Redesigning an antibody Fv against an ABM domain-containing protein

The target is an ABM domain-containing protein from Burkholderiaceae: MAEVFAIAISVAKPGFEEKLADALDALLAPTHKEKGILEYEMYRDMRESRCFVFIERWENEETFNAHCNAPHINVYLERTKGWVESNKIHVLRKGK

The starting Fv, numbered sequentially along each chain: VH: EVTLKESGPALVKPTQTLTLTCTFSGFSPDDYINYAGWIRQPPGKALEWLANIYLLGSKYYNPSLKNRLTISKDTSKNQVVLTMTNMDPVDTATYYCARGDRGALAVWGQGTMVTVSS VL: DIQMTQSPSSLSASVGDRVTITCLASEDLENYLAWYQQKPGKAPKLLIYAAYLRFSGVPSRFSGSGSGTDYTLTISSLQPEDFATYYCQQYRSMLFTFGGGTKVEIK

Backbone model:
């Protein structure tokens, strides 16, 4: 099964940048304990402080789907519902 | 708003192949990972999961039925198709399609009753 | 396969009663558990996911609890519209399984 690469982009509403940053940071430890995790790192855009980017790599689609369905992800989504302006996920396979 | 509708025959003879189609309507802009699935319910009995198909095409089947089931999708028609071979009267049930959201089966079709008899 | 055992299979209760439905899994679900309500002749509706998160529009009298292999759906004050069959379902595995269902009848 092929590895899954994902880029997740979250933009905070104005004034919620630090709240969203804290909530996103809280995902790192539980996600690094998940089966099939290869890479899961958060970055903050150097020009737009409201923009956060996760760079993710998973062993296969099964492990990526399990992550997306995880209770800690569901809790994060409910916690941050009013803080997020936009979310965008690119689920990628190696080119070709 | 996303809605689902099952279509297919109401009556199937034993040994025949059942083909069910789930047609999606509407828009879901906040989905990170989508899957579609099929669940059946014999009259008066519990729900039984049949199959799921995920965004990238991974497919999962109920192990007790996997030799009889095929799930596929046609993105150009917004459809997910279930095929079940060698139908038997015990397969008489209401068949539902459903869509996954946040891991759970969040949106269900109304169901279609399939009777298997001579 | 993850086995799901749901109890009781049926119950009768009065309006205003506290109702508890139990679901036992054959292995640790890590809170990958959902509860559904199904009224006669209708498709199931999602009530609870992630063991304890209420789905949109679900009344606060419905709550989920538990962990590991033991999970509970509680209706804190039963209402006439809560007459239905309730199902638990695990999604810890990619191979989903449902509990056997609990029929709740209003006295």
């Amino acid at each position: 099964m092929a590895e899954v690469f994902a880029i997740a982009i979250s933009v905070a509403k104005p004034g919620f940048e630090e709240k969203l940053a804290d909530a996103l940071d809280a995902l790192l430890a539980p996600t690094h304990k998940e089966k099939g995790i290869l890479e899961y790192e958060m970055y903050r855009d150097m020009r737009e402080s409201r923009c956060f980017v996760f760079i993710e790599r998973w062993e296969n689609e099964e492990t990526f789907n399990a992550h997306c369905n995880a209770p800690h992800i569901n809790v994060y989504l409910e916690r941050t519902k009013g803080w997020v302006e936009s979310n965008k996920i690119h689920v990628l396979r190696k080119g070709k | 708003e996303v809605t689902l509708k099952e279509s297919g025959p109401a009556l199937v003879k034993p040994t025949q192949t059942l083909t069910l189609t789930c047609t999606f309507s509407g828009f879901s802009p906040d989905d990170y990972i989508n899957y579609a699935g099929w669940i059946r319910q014999p009259p008066g009995k519990a729900l039984e999961w049949l199959a799921n198909i995920y965004l990238l095409g991974s497919k999962y089947y109920n192990p007790s039925l996997k030799n009889r089931l095929t799930i596929s999708k046609d993105t150009s028609k917004n459809q997910v198709v279930l095929t079940m071979t060698n139908m038997d009267p015990v397969d008489t049930a209401t068949y539902y399609c459903a869509r996954g959201d946040r891991g759970a089966l969040a949106v269900w079709g109304q169901g279609t009753m399939v009777t298997v008899s001579s | 396969d993850i086995q799901m055992t749901q109890s009781p299979s049926s119950l009768s209760a009065s309006v205003g009663d506290r109702v508890t439905i139990t679901c036992l899994a054959s292995e640790d679900l890590e809170n990958y558990l959902a509860w559904y309500q199904q009224k006669p002749g209708k498709a199931p509706k999602l009530l609870i996911y992630a063991a304890y998160l209420r789905f949109s529009g679900v009344p606060s009298r419905f709550s989920g609890s538990g962990s590991g292999t033991d999970y509970t759906l509680t209706i804190s004050s039963l209402q006439p519209e809560d007459f239905a069959t309730y199902y638990c379902q695990q999604y810890r595995s990619m191979l989903f399984t449902f509990g056997g269902g609990t029929k709740v009848e209003i006295k």

All structures and binding outcomes here are computed predictions, untested by experiment.

Q: The first step changes heavy-chain isoleucine 33 to valine, light-chain asparagine 31 to aspartate and light-chain phenylalanine 96 to tyrosine. Ile33 rests on target Phe64 and Cys68, Asn31 on target Pro71. Is an improvement predicted?

A: No, roughly equal, so the start remains the working design. Val33 and Asp31 keep those contacts, probably because their shapes change little.

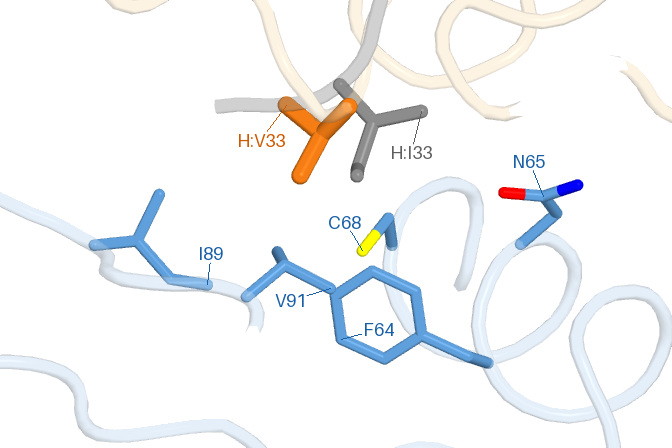
Heavy-chain isoleucine 33 (gray) to valine (orange), near target Phe64 and Cys68 (blue). Each close-up shows one of several predicted models, with close polar atoms joined by dashes; the text counts only contacts that most of the models share.

Q: Heavy-chain Ser58 hydrogen-bonds to target Glu61, while light-chain Ala50 and Leu53 lie along the target's Pro71–Glu78 helix. How should changing serine 58 to asparagine, alanine 50 to lysine and leucine 53 to isoleucine rank?

A: Far below the working design, with no reliable modeled placement. Lysine may be too long for alanine's space.

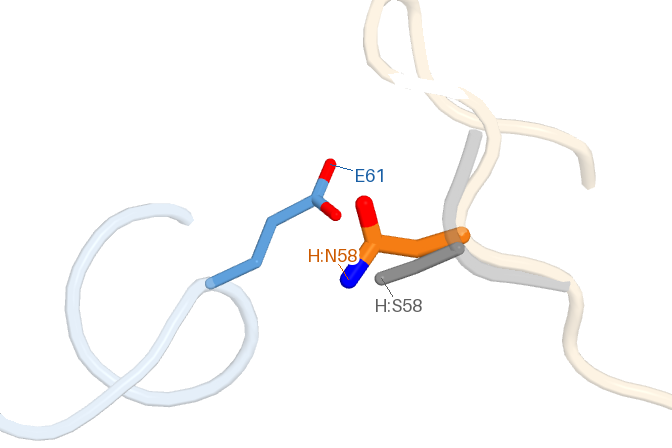
Heavy-chain serine 58 to asparagine, overlaid on the earlier pose beside target Glu61.

Q: Would you expect help from heavy-chain tyrosine 32 to proline, heavy-chain aspartate 101 to glutamate and light-chain methionine 94 to serine? Tyr32 touches target Ile89, and Met94 covers target Glu62, Asn65 and Ala66.

A: Yes, they should help, and all three carry forward. Pro32 meets target Val91, while Glu101 makes no lasting contact. Ser94 hydrogen-bonds to Glu62, whose carboxylate plausibly prefers a hydroxyl to methionine.

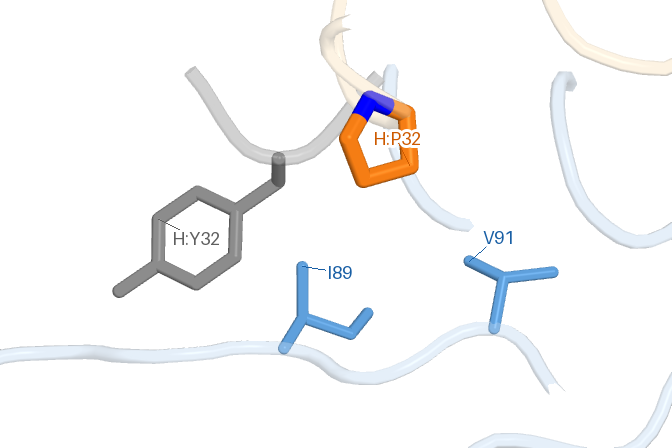
Heavy-chain tyrosine 32 to proline, overlaid in the new pose near target Ile89 and Val91.

Q: Next come heavy-chain tyrosine 35 to phenylalanine, light-chain asparagine 31 to glycine and light-chain tyrosine 52 to phenylalanine. Asn31 contacts target Pro71, and Tyr52 grazes target Val75. Is this a predicted improvement?

A: No, about equal. Phe52 settles against Val75 while Gly31 nearly loses Pro71, so gain and loss may cancel.

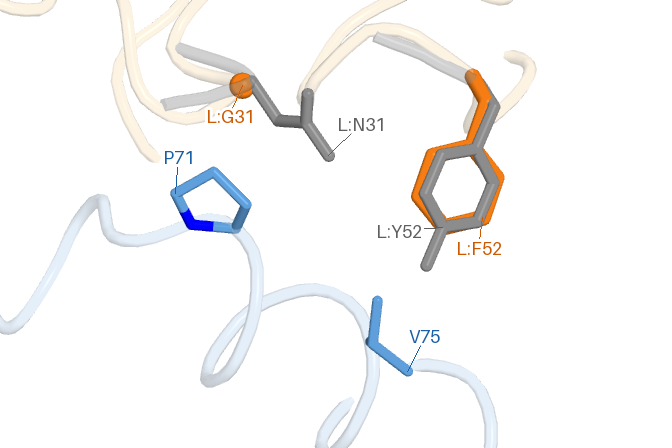
Light-chain tyrosine 52 to phenylalanine and asparagine 31 to glycine, near target Val75 and Pro71.

Q: How should heavy-chain tyrosine 54 to histidine, heavy-chain arginine 102 to histidine and light-chain tyrosine 91 to asparagine rank? Tyr54 touches target Asn65, while Arg102 reaches target Asn74, Leu77 and Glu78.

A: Below the working design in predicted binding. Both histidines add hydrogen bonds, but His102 loses Leu77 and the Glu78 salt bridge, probably being too short and mostly uncharged.

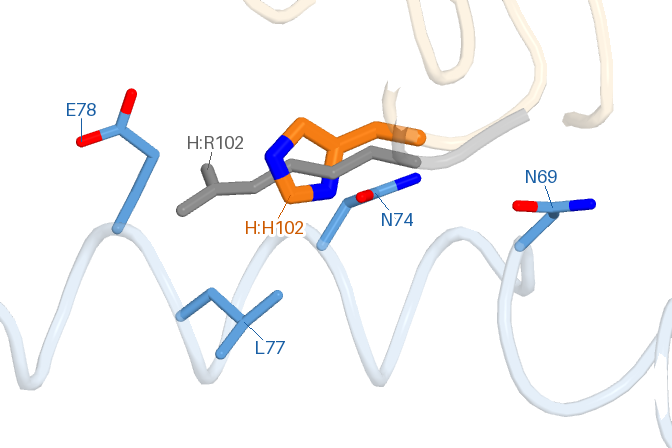
Heavy-chain arginine 102 to histidine, near target Asn74, Leu77 and Glu78.

Q: Light-chain Tyr32 hydrogen-bonds to the target's Ala66 backbone and lies against Ala70 and Pro71. Would changing this tyrosine 32 to isoleucine help, alongside light-chain glutamate 30 to phenylalanine and heavy-chain arginine 102 to histidine?

A: No, it should greatly hinder engagement. Phe30 picks up Pro71, but Ile32 touches only target Asn69 and His102 loses steady contact. Disturbing two anchors together is the likely cost.

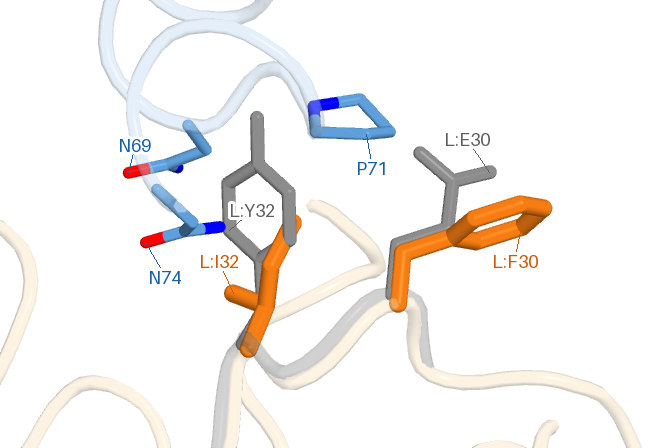
Light-chain tyrosine 32 to isoleucine and glutamate 30 to phenylalanine, overlaid in the new pose near target Asn69 and Pro71.

Q: Is improvement predicted from heavy-chain isoleucine 33 to histidine, heavy-chain tyrosine 60 to arginine and light-chain glutamate 30 to phenylalanine? All three currently just brush the target.

A: No, a step backward. His33 meets target Cys68 and Arg60 meets target Glu62, but hydrogen bonds from heavy-chain Arg102 to target Asn74 and light-chain Tyr32 to target Ala66 disappear, perhaps outweighing those gains.

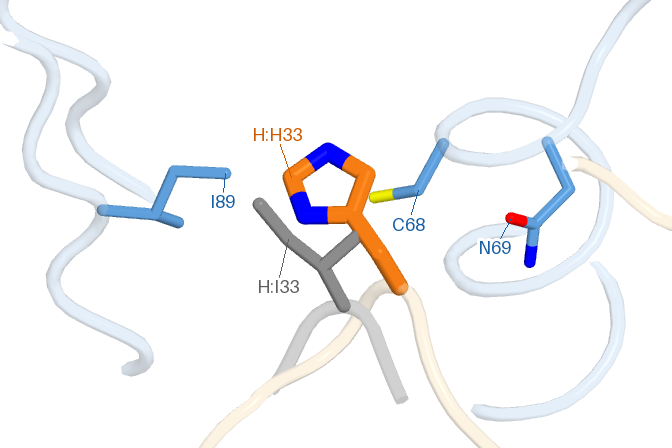
Heavy-chain isoleucine 33 to histidine, near target Cys68, Asn69 and Ile89.

Q: The backbones of heavy-chain Leu55 and Gly103 hydrogen-bond to target Glu61 and Asn69, respectively. Where should leucine 55 to lysine and glycine 103 to phenylalanine rank, with light-chain tyrosine 91 to glutamine?

A: Far lower in predicted binding. Both bonds vanish, and neither Phe103 nor Gln91 holds the target. A bulky ring may prevent glycine's close approach.

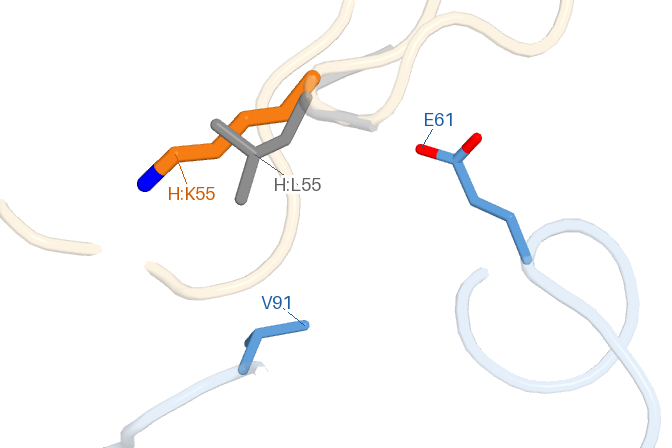
Heavy-chain leucine 55 to lysine, near target Glu61 and Val91.

Q: Would you expect heavy-chain leucine 56 to glycine, glycine 57 to asparagine and serine 58 to asparagine to help? All three border target Glu61, and Leu56 also touches target Val4 and Val91.

A: No, engagement should suffer badly. Asn58 still hydrogen-bonds to Glu61, but the backbone bonds from positions 56 and 58 go, along with leucine's hydrophobic packing. That probably loosens the loop's grip.

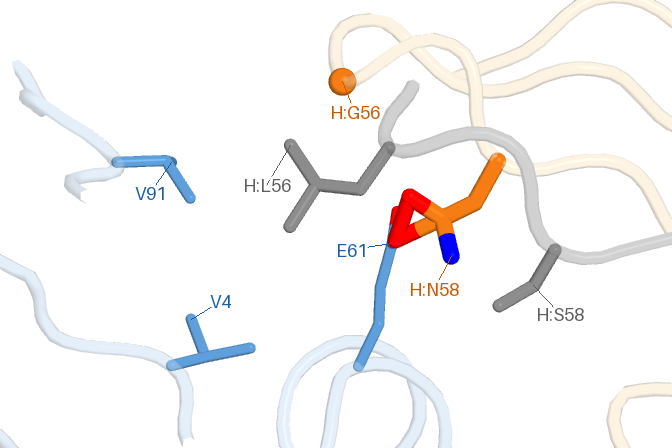
Heavy-chain leucine 56 to glycine and serine 58 to asparagine, near target Val4, Glu61 and Val91.

Q: This step changes heavy-chain serine 58 to tyrosine, light-chain glutamate 30 to methionine and light-chain tyrosine 32 to tryptophan. Ser58 and Tyr32 hydrogen-bond to target Glu61 and Ala66, respectively. Is it a predicted improvement?

A: No, a setback. Both new rings lie against the target, and Met30 reaches target Lys33, but those hydrogen bonds disappear. Extra bulk seems a poor replacement for well-placed hydroxyls.

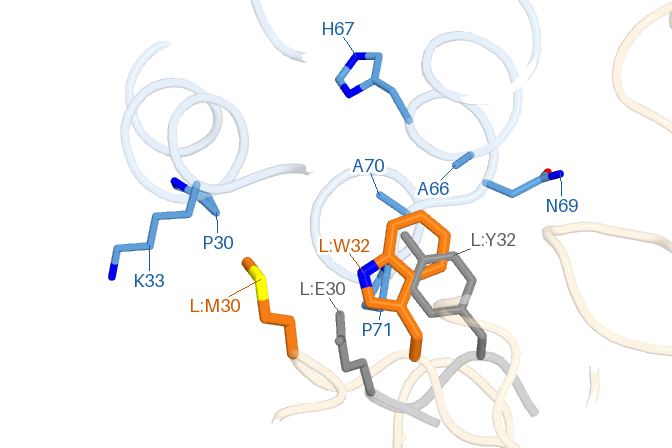
Light-chain tyrosine 32 to tryptophan and glutamate 30 to methionine, near target Lys33, Ala66 and Pro71.

Q: How should heavy-chain tyrosine 54 to arginine, light-chain tyrosine 32 to phenylalanine and light-chain serine 94 to lysine rank? Their respective target partners include Asn65, Ala66 and Glu62.

A: Far below the working design, and the modeled placement is too uncertain to read contacts. Losing the hydrogen-bonding hydroxyls of Tyr32 and Ser94 may contribute.

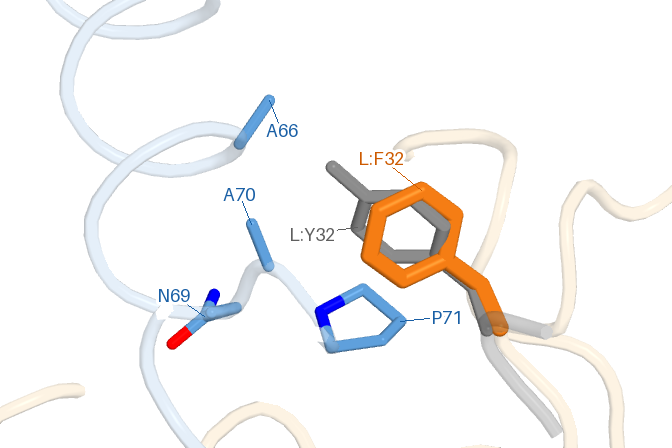
Light-chain tyrosine 32 to phenylalanine, overlaid on the earlier pose near target Ala66 and Pro71.

Q: Would heavy-chain tyrosine 54 to tryptophan, light-chain tyrosine 32 to glycine and light-chain tyrosine 49 to leucine help? Tyr54 touches target Asn65, Tyr32 covers target Pro71, and framework Tyr49 contacts target Asn74 and Glu78.

A: No, they should hinder binding severely. Trp54 keeps Asn65, but Gly32 and Leu49 make no stable contacts, presumably lacking tyrosine's reach and hydroxyl.

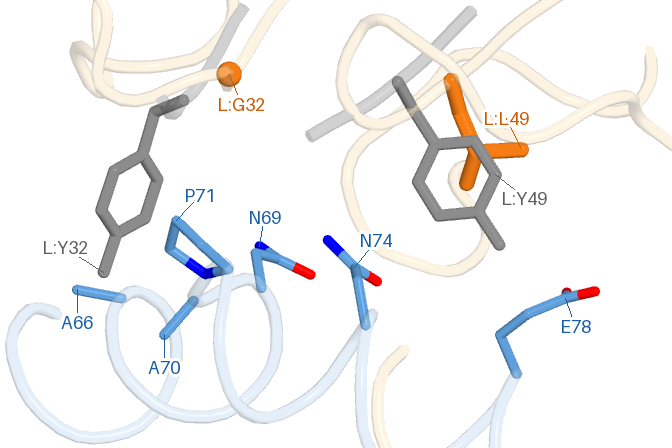
Light-chain tyrosine 32 to glycine and tyrosine 49 to leucine, near target Ala66, Pro71, Asn74 and Glu78.

Q: Is improvement predicted from heavy-chain alanine 36 to leucine, heavy-chain leucine 55 to alanine and light-chain asparagine 31 to glycine? Ala36 has no steady target partner, Leu55 bonds to target Glu61, and Asn31 touches target Pro71.

A: Yes, and this becomes the working design. The new residues hardly meet the target, but heavy-chain Pro32 and Leu56 now contact target Phe64. This indirect hydrophobic gain may offset losses that include Leu56's backbone bond and the salt bridge to target Glu78.

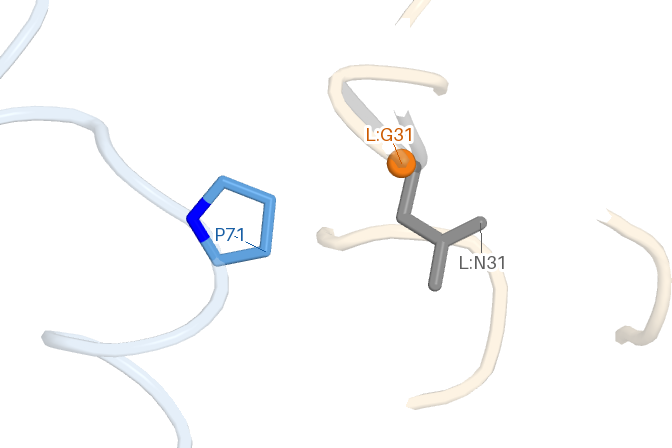
Light-chain asparagine 31 to glycine, beside target Pro71.

Q: Where should light-chain glutamate 30 to tyrosine, tyrosine 49 to lysine and serine 94 to arginine rank? The old residues respectively graze target Pro71, rest on Asn74 and hydrogen-bond to Glu62.

A: Lower in predicted binding, although Lys49 hydrogen-bonds to Asn74 and Arg94 forms a salt bridge with Glu62. The contacts do not explain the drop.

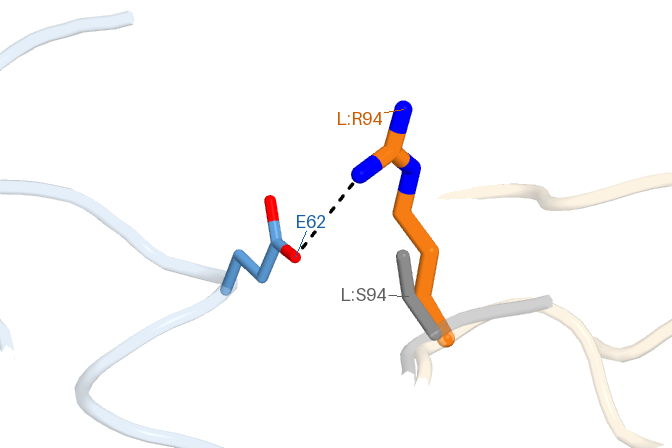
Light-chain serine 94 to arginine, beside target Glu62.

Q: Would you expect heavy-chain isoleucine 33 to arginine, light-chain tyrosine 52 to phenylalanine and light-chain tyrosine 91 to serine to help? Ile33 skims target Ile89, Tyr52 skims target Val75, and Tyr91 rests on target Asn69.

A: Yes, they should, and all are kept. Arg33 lies against Ile89 and Phe52 against Val75. Ser91 loses contact but may free space for heavy-chain Arg102, which gains a backbone bond to Asn69 and regains its salt bridge with target Glu78. No single substitution can be credited.

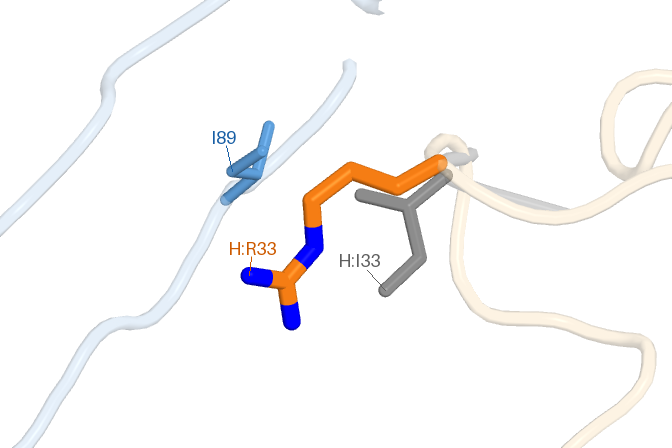
Heavy-chain isoleucine 33 to arginine, beside target Ile89.

Q: Are heavy-chain proline 32 to methionine, tyrosine 54 to threonine and arginine 102 to phenylalanine a predicted improvement? On the target, Pro32 touches Phe64 and Ile89, Tyr54 touches Asn65, and Arg102 reaches Leu77 and Glu78.

A: No, a step backward. Met32 trades Ile89 for target Val91, and Thr54 bonds to target Glu61. Phe102 keeps its backbone bonds but loses Leu77 and Glu78, suggesting that arginine's length and charge are useful.

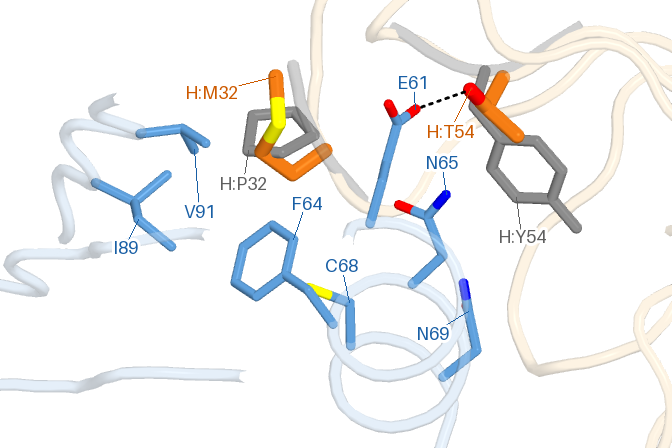
Heavy-chain proline 32 to methionine and tyrosine 54 to threonine, near target Glu61, Phe64 and Asn65.

Q: How should heavy-chain arginine 33 to phenylalanine, light-chain tyrosine 32 to glutamine and light-chain phenylalanine 52 to lysine rank? Their respective target partners include Ile89, Ala66 and Val75.

A: Far lower in predicted binding. Phe33 adds target Cys68, but Gln32 loses the Ala66 bond and Lys52 leaves Val75. The thinner light-chain interface is the likely cause.

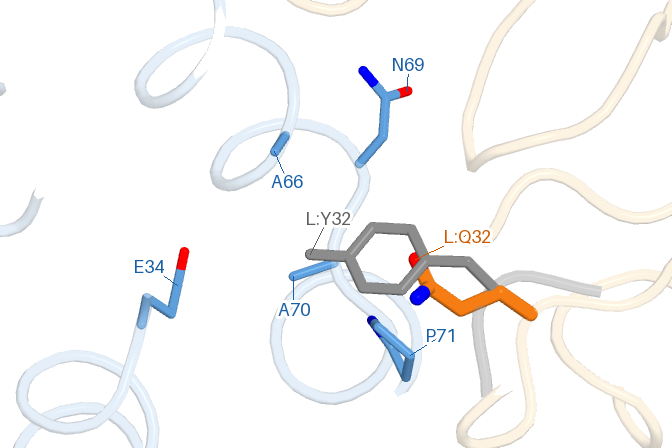
Light-chain tyrosine 32 to glutamine, near target Ala66, Ala70 and Pro71.

The best design combines the third, thirteenth and fifteenth steps, and is predicted to bind far better than the start, with a confidently modeled interface: VH: EVTLKESGPALVKPTQTLTLTCTFSGFSPDDPRNYLGWIRQPPGKALEWLANIYALGSKYYNPSLKNRLTISKDTSKNQVVLTMTNMDPVDTATYYCARGERGALAVWGQGTMVTVSS VL: DIQMTQSPSSLSASVGDRVTITCLASEDLEGYLAWYQQKPGKAPKLLIYAAFLRFSGVPSRFSGSGSGTDYTLTISSLQPEDFATYYCQQSRSSLFTFGGGTKVEIK

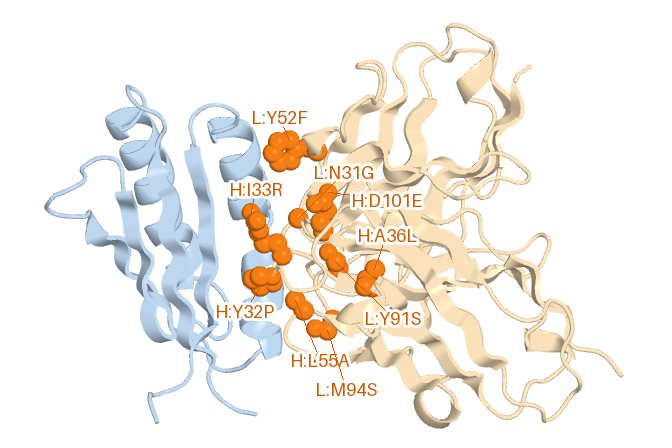
The final complex, with the target pale blue, the binder pale orange and substituted side chains as orange spheres.

In the heavy chain, the predictions favor Pro32, Arg33 and Leu56 covering the target's hydrophobic Phe64, Ile89 and Val91, with Tyr54's ring against target Asn65. They also favor a small hydroxyl at 58 for target Glu61, a long positive arginine at 102 for target Leu77 and Glu78, and glycine at 103 bonding to target Asn69.

In the light chain, they favor tyrosine at 32, with its hydroxyl on target Ala66 and its ring on Ala70 and Pro71. Every variant replacing it fares worse. Aromatic Tyr49 and Phe52, small Ala50 and nonpolar Leu53 line the target's Pro71–Glu78 helix, while small, polar Ser94 suits target Glu62.

Because substitutions come in groups, these preferences are inferences. The predictions argue against bulk at heavy-chain 58 or 103, against long positive side chains at light-chain 49, 50, 52 or 94, and against assuming that a new salt bridge means a better binder.